# Nanobody substitutions against a peptidase M15A protein

The target is a peptidase M15A C-terminal domain-containing protein.

Target sequence: MPHKISQHFHRIEFACNCGCGFDTVDVDTLAILEAARTHFGRPVVVNSGCRCPEYTAKVGGAPNSQHTLGRAADIRVQGVEPDEVYDWLAANFPATSLGRYQTFTHVDTRTHGPARW

Starting nanobody, numbered sequentially: EVQLVESGGGLVQPGGSLRLSCAASGFTISDYVMAWFRQAPGKEREGVSGIRIRSGTTYYADSVKGRFTISSDNAKNTVYLQMNSLRPEDTAVYYCARGHGFSDYVLLSNYLDYWGKGTLVTVSS

Folding the sequences together gives this model.
């Protein structure tokens, strides 16, 4: 049985792609995803959540990536354009760091932010 | 206007070498991550090598480690891929790509924002 960690998300959705078991998503990051889920009323898909340092290095990730701390998630909202997700998050979570991409939105709760791109 | 123009592709025999160049215009590469990807016929585009220009940190796919070297000449706004010990399975169109300096995963295509038109490398006896 999948372990639910919030109203709409299970722990496994955040697990590292390498299969190591790293799935400890930060509570503040999870709360932001829940707010997005509630606002848009559509499923939020986590494309990338927690990522261990070894996997991060293999795919060209920065050593200080927020994914290695469980503080980042790369998400899409089904049926909603990534720019709309980005813009809503930027307006409603001004302290949150966000990355703009063509097919998803990067969200993280880094302590020295916000970074926007 | 951002442009990435690849050059240096061609036909080469197995064991040979080629040097690819990616000339960038419309931006200064020093603030970005730059990467090479390749796509063989019938296959998905895959990350080959990347560089975070500011830090000099380099990345290589396992299939090219020890054979390929990425480098840059910031004064010329150009990134290079030195390809040695070429194999038939290296045959592909090679693309230069740019990503924001904050981007993670420079070897994953969804994390890059601008792409060149590509240069064909054929490794055949």
């Amino acid at each position: 049985m999948p372990h639910k960690i919030s109203q709409h998300f299970h722990r496994i959705e955040f697990a590292c792609n390498c299969g190591c078991g790293f799935d400890t998503v930060d509570v503040d990051t999870l709360a932001i995803l829940e707010a997005a889920r509630t606002h848009f009323g559509r499923p939020v898909v986590v494309n990338s959540g927690c990522r261990c340092p070894e996997y991060t290095a293999k795919v060209g990730g920065a050593p200080n990536s927020q994914h290695t701390l469980g503080r980042a998630a790369d998400i899409r909202v089904q049926g909603v354009e990534p720019d709309e997700v980005y813009d809503w998050l930027a307006a409603n979570f001004p302290a949150t760091s966000l990355g703009r991409y063509q097919t998803f939105t990067h969200v993280d709760t880094r302590t020295h932010g916000p970074a926007r791109w | 206007e951002v442009q990435l123009v690849e050059s240096g592709g061609g036909l080469v025999q197995p064991g040979g070498s080629l040097r690819l160049s990616c000339a960038a215009s419309g931006f200064t590469i020093s603030d970005y991550v730059m990467a090479w990807f390749r796509q063989a016929p019938g296959k998905e585009r895959e990350g080959v090598s990347g560089i975070r220009i500011r830090s000099g940190t380099t990345y290589y796919a396992d299939s090219v480690k020890g054979r390929f070297t990425i480098s840059s000449d910031n004064a010329k706004n150009t990134v290079y891929l030195q390809m040695n010990s070429l194999r038939p399975e290296d045959t592909a169109v090679y693309y230069c790509a740019r990503g924001h300096g904050f981007s993670d995963y420079v070897l994953l295509s969804n994390y890059l924002d601008y792409w060149g038109k590509g240069t064909l490398v054929t490794v055949s006896s």

Every structure and outcome here comes from computational prediction, with no laboratory measurement behind it.

## R52S, F102G and D104G

Q: How do R52S, F102G and D104G affect the starting nanobody?

A: Computed binding drops sharply. Originally, binder Arg52 hydrogen-bonds to the target's Gly60 backbone, binder Phe102 rests against target Trp117, and binder Asp104 hydrogen-bonds to target Ala62 and Ser65. The mutant cannot be placed reliably, plausibly because those side chains are gone.

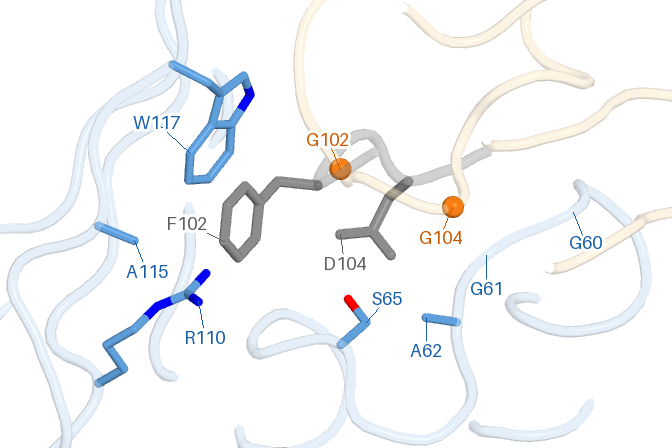
D104G and F102G near target Ala62, Ser65 and Trp117, with old side chains gray, new ones orange and target residues blue. In every panel, a dashed line is a polar contact in that particular model; a bond that most other predictions lack is treated as absent in the text.

## F102Y, Y105F and Y111N

Q: What follows from F102Y, Y105F and Y111N?

A: The mutant ranks far below the starting design, still the current lead, and its placement is uncertain. Binder Tyr111 had hydrogen-bonded to target Asp74 and lain against target Tyr101 and Phe104. Asparagine probably cannot cover that aromatic patch, though the other substitutions may contribute.

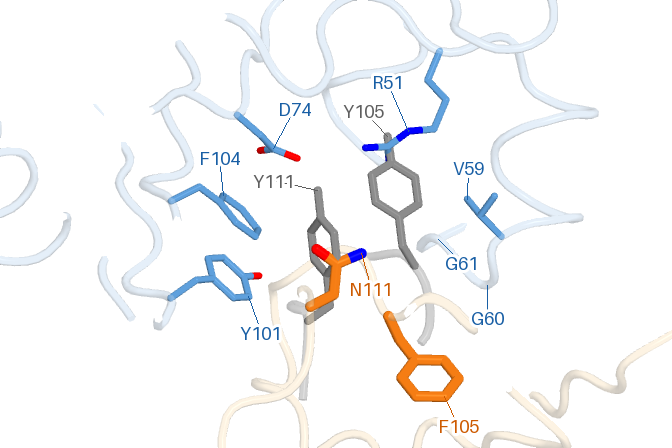
Y105F and Y111N near target Val59, Asp74 and Phe104.

## L107Y and Y111V

Q: How does the pair L107Y and Y111V fare?

A: It is computed to be strongly unfavorable, and no dependable structure emerges. Tyrosine may be too bulky where binder Leu107 meets target Val59, while valine lacks the ring and hydroxyl that binder Tyr111 brings to target Asp74.

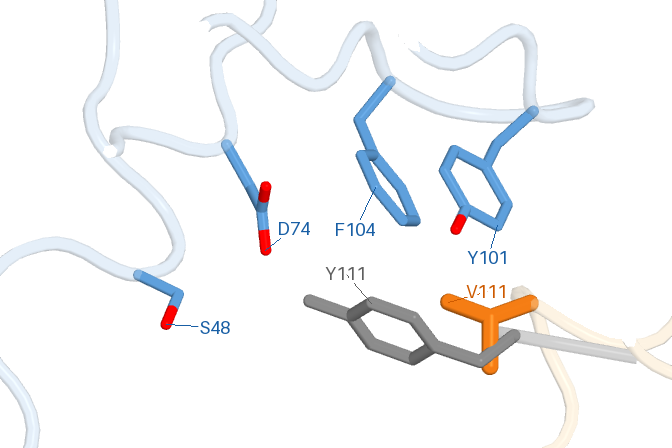
Y111V overlaid on the earlier pose, near target Asp74, Tyr101 and Phe104.

## H100P and V106S

Q: What do H100P and V106S do?

A: They are predicted to destabilize the complex greatly, leaving its geometry unresolved. In the current lead, binder His100 touches target Trp117, and binder Val106 forms backbone hydrogen bonds with target Val59 and Gly60. Serine could keep those bonds but offers less nonpolar surface, and proline may distort the binder's CDR3 loop.

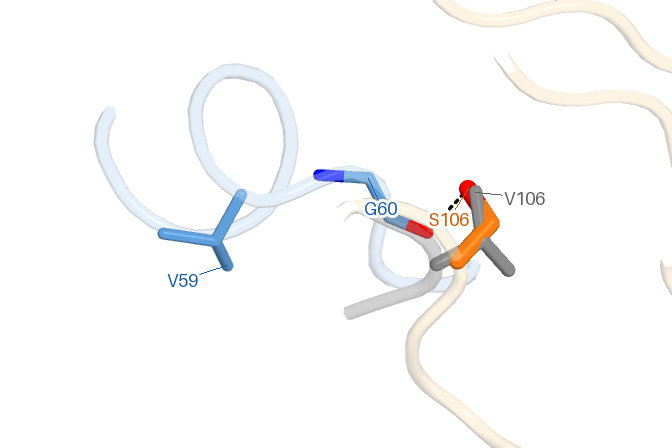
V106S beside target Val59 and Gly60.

## S103A and Y105F

Q: Where does a mutant with S103A and Y105F rank?

A: It ranks higher and becomes the current lead. Binder Ala103 gives up serine's hydrogen bond to target Tyr101. Binder Phe105 loses a backbone bond to target Gly60 but keeps contact with target Val59, Gly61 and His67, adding Arg51 and Thr56. Broader packing may outweigh the lost bonds.

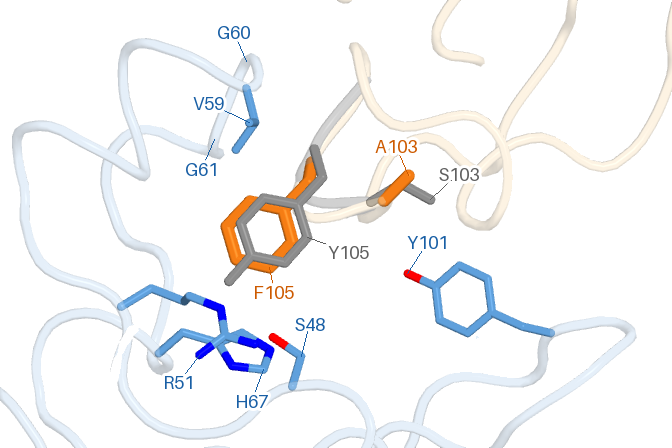
Y105F and S103A near target Arg51, His67 and Tyr101.

## F105Y and D113L

Q: What happens with F105Y and D113L?

A: Computed binding falls steeply, with no trustworthy arrangement of the chains. Binder residue 105 regains its hydroxyl, and leucine replaces binder Asp113, whose backbone bonded to target Gln102. The starting nanobody accommodates Tyr105, so losing aspartate may matter more.

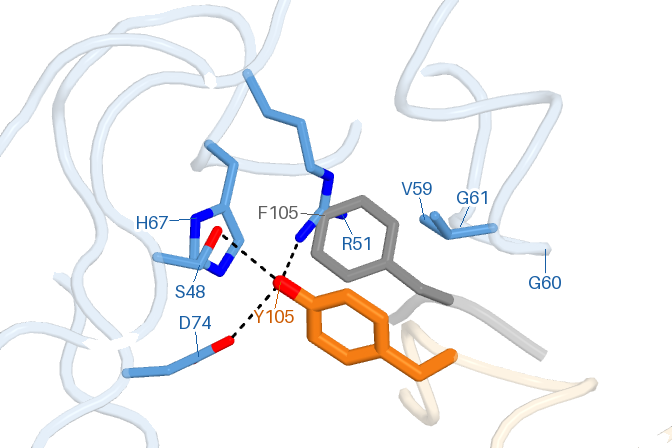
F105Y near target Arg51, Val59 and His67.

## F102W, Y111F and D113S

Q: How do F102W, Y111F and D113S compare with the current lead?

A: The mutant ranks much lower and has no clear binding position. Binder Phe111 keeps a ring but lacks the hydroxyl for bonding to target Asp74. The bulkier binder Trp102, or the charge lost with Asp113, could also contribute.

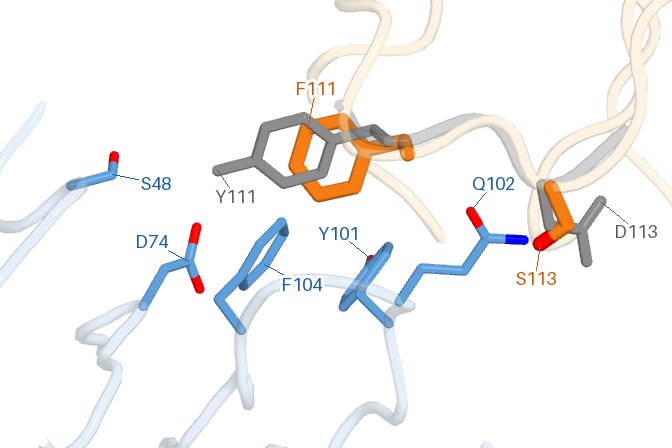
Y111F and D113S overlaid on the earlier pose, near target Asp74 and Gln102.

## D104L and Y111N

Q: What is the effect of D104L with Y111N?

A: The pair is computed to be highly unfavorable, and the model cannot settle on a complex. In the current lead, binder Asp104 hydrogen-bonds to target Ser65 and His106, which leucine's side chain cannot do. Binder Tyr111 also loses its ring.

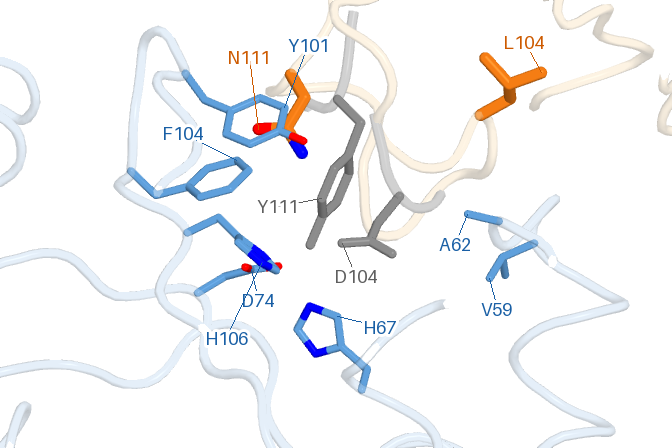
D104L and Y111N overlaid on the earlier pose, near target His67, Asp74 and His106.

## H100R, F105W and Y111F

Q: Which way do H100R, F105W and Y111F move computed binding?

A: It goes far down, and the new contacts cannot be read reliably. The binder again lacks its hydroxyl for target Asp74. Tryptophan may also crowd target Val59 and His67, and arginine may suit target Trp117 less than histidine does.

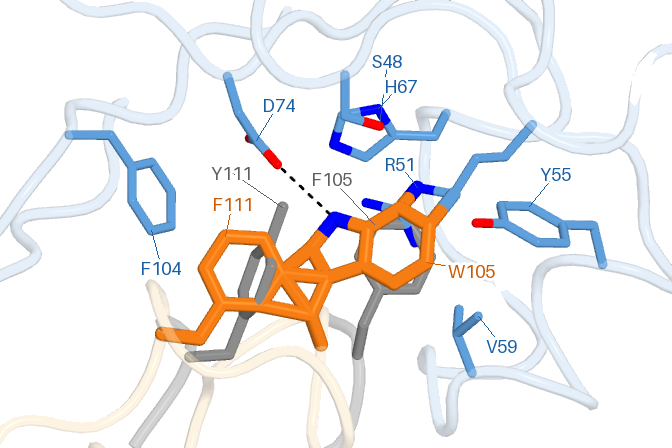
F105W and Y111F near target Val59, His67 and Asp74.

## R54D, G101H and F102H

Q: What comes of R54D, G101H and F102H?

A: They are predicted to stabilize the complex, and all three enter the current lead. Binder His102 lies against target Trp117 as phenylalanine did, while binder positions 54 and 101 make no lasting contact before or after.

Elsewhere, binder Tyr111 gains a hydrogen bond to target Ser48, binder Asp104 meets target Gly61, and binder Leu107 leaves target Gly60. The benefit may be indirect, through loop shape or charge.

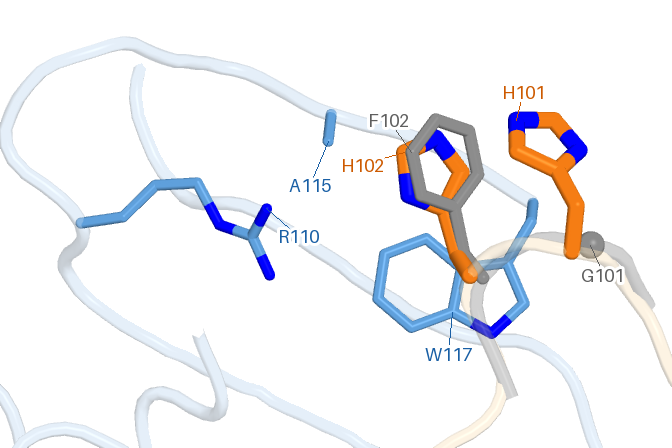
F102H and G101H near target Arg110, Ala115 and Trp117.

## Y59S and H100L

Q: How does a mutant carrying Y59S and H100L do?

A: It ranks far lower, without a credible bound structure. Binder Tyr59 had covered target Gly60 and Gly61, hydrogen-bonding to the latter's backbone, and serine is probably too short for either role. Leucine also removes the binder's His100 ring from target Trp117.

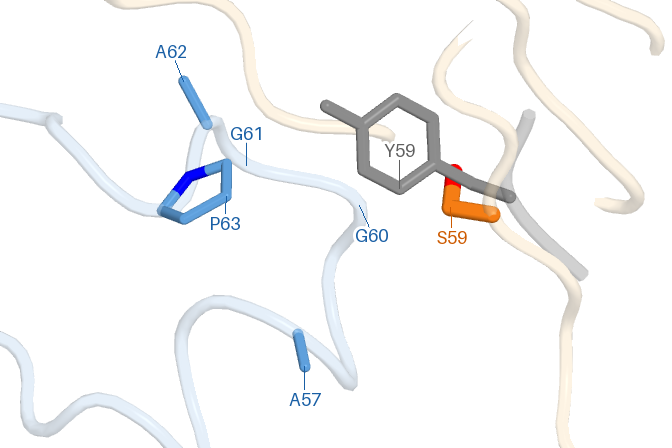
Y59S near target Gly60 and Gly61.

## F105V and L107M

Q: What results from F105V and L107M?

A: Computed binding goes down. Binder Val105 touches only target Val59, losing Arg51, Thr56, His67 and a backbone bond to Gly60. Binder Met107 keeps leucine's contacts and adds target Gly60. Binder Asp104 gains a salt bridge to target Arg51, but it and binder Tyr59 stop packing against target Gly61. The gains apparently fail to offset the losses.

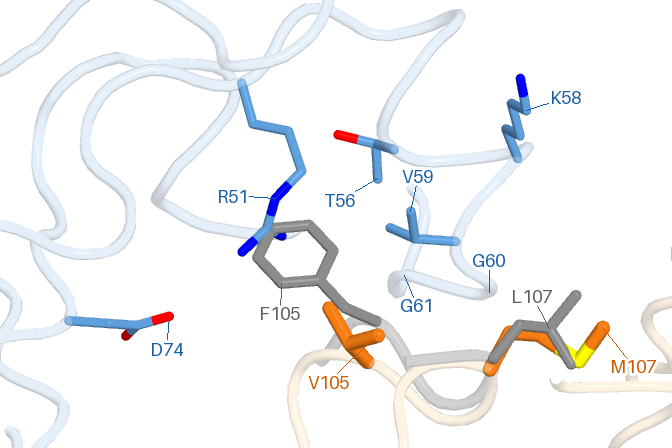
F105V and L107M near target Arg51, Val59 and Gly60.

## Y59S and H100Y

Q: What if Y59S accompanies H100Y?

A: The pair is predicted to destabilize the complex severely, leaving the binder's position in doubt. Tyrosine still offers target Trp117 a ring, but it either fits poorly or cannot make up for removing binder Tyr59 from the target's glycines.

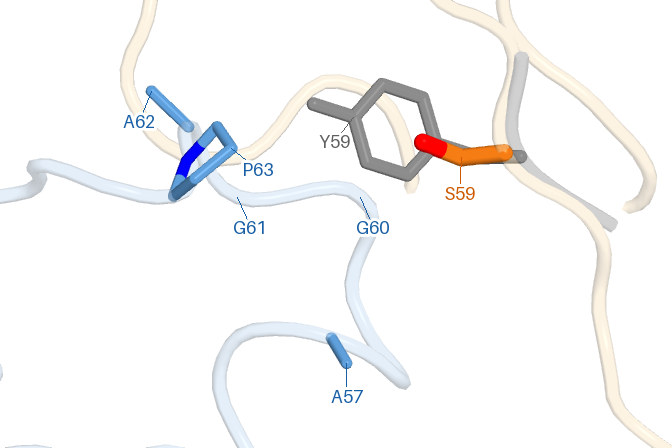
Y59S beside target Gly60, Gly61 and Ala62.

## H102F and L108V

Q: Where do H102F and L108V place the design?

A: It ranks far below the current lead. Binder Phe102 keeps target Trp117 and adds Ala115, and binder Val108 still touches target Val59. Binder Tyr111 loses its bond to target Ser48, but these small changes do not explain so large a drop.

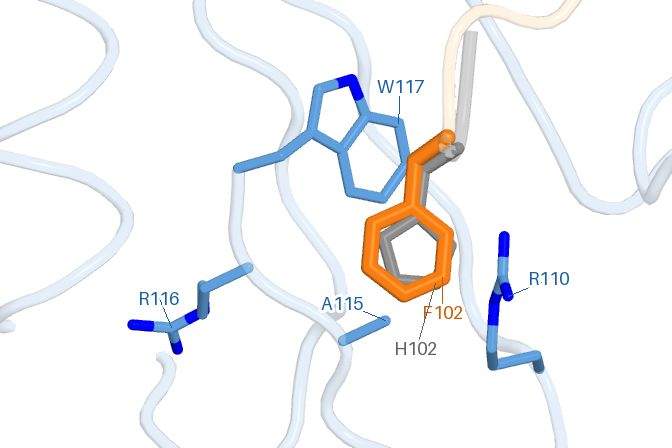
H102F near target Ala115 and Trp117.

## H100Q and D104S

Q: How does the complex respond to H100Q and D104S?

A: Computed binding declines greatly. Binder Gln100 still meets target Trp117, but binder Ser104 trades contacts with target Gly61, Ala62 and Ser65 for a backbone bond to target Tyr101. Binder Arg52, Tyr59 and Phe105 also lose contacts, suggesting that aspartate helps organize this region.

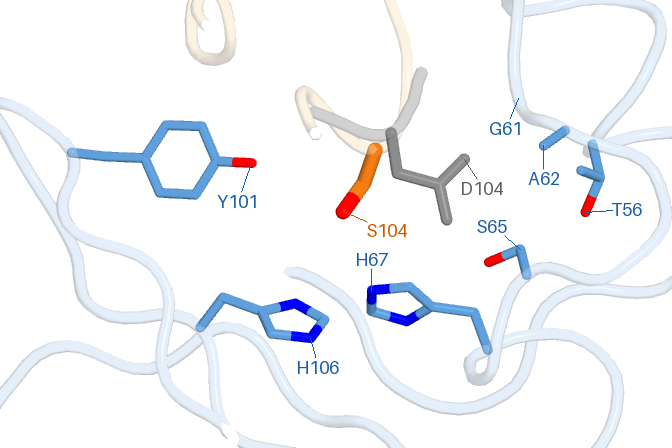
D104S near target Ala62, Ser65 and Tyr101.

## F105G and V106I

Q: What do F105G and V106I bring?

A: They are computed to be favorable and join the current lead. Binder Gly105 only grazes the target, while binder Ile106 keeps valine's contacts with target Val59 and Gly60. Binder Tyr111 now bonds to target Arg51 instead of Ser48. Binder Asp104 also bonds to that arginine, through its backbone, and shifts its packing from target Gly61 to Ser65. Removing the ring may let these neighbors settle differently, though isoleucine could contribute.

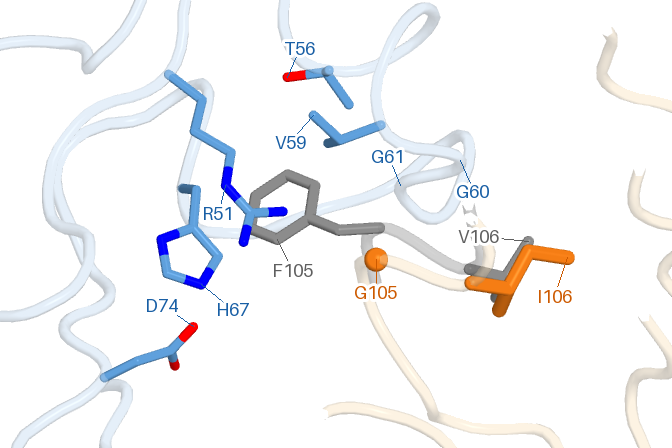
F105G and V106I near target Arg51, Val59 and Gly60.

## The resulting design

The best design ranks far above the start and carries R54D, G101H, F102H, S103A, Y105G and V106I.

Final sequence: EVQLVESGGGLVQPGGSLRLSCAASGFTISDYVMAWFRQAPGKEREGVSGIRIDSGTTYYADSVKGRFTISSDNAKNTVYLQMNSLRPEDTAVYYCARGHHHADGILLSNYLDYWGKGTLVTVSS

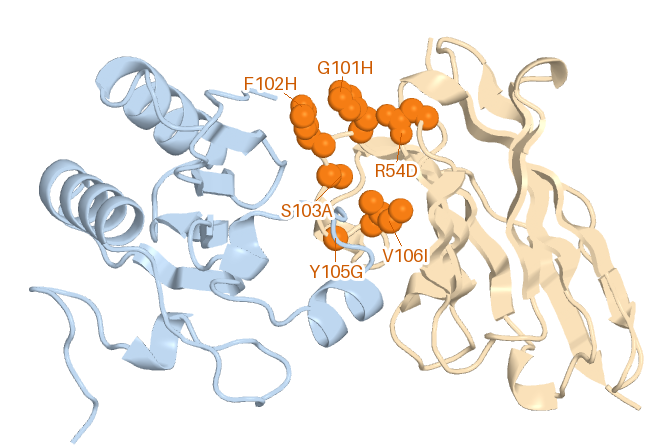
The final complex, with target pale blue, binder pale orange and changed side chains as orange spheres.

## What this target wants

Substitutions always come in groups here, so individual preferences are inferred. The predictions favor a binder that grips the target's Val59 to Ser65 stretch, largely by its backbone. Binder Arg52, Tyr59 and Asp104 supply polar side chains for hydrogen bonds. Aliphatic binder residues at 106 to 108 cover target Val59 and Gly60, with 106 and 107 adding backbone bonds.

They also favor binder Tyr111, with its hydroxyl for target Asp74 and Arg51 and its ring for target Tyr101 and Phe104, plus binder histidines at 100 and 102 against target Trp117. Binder position 105 needs no ring, at least alongside Ile106.

Avoid replacing binder Tyr59, His100, Asp104 or Tyr111: every mutant that does so has far lower predicted binding.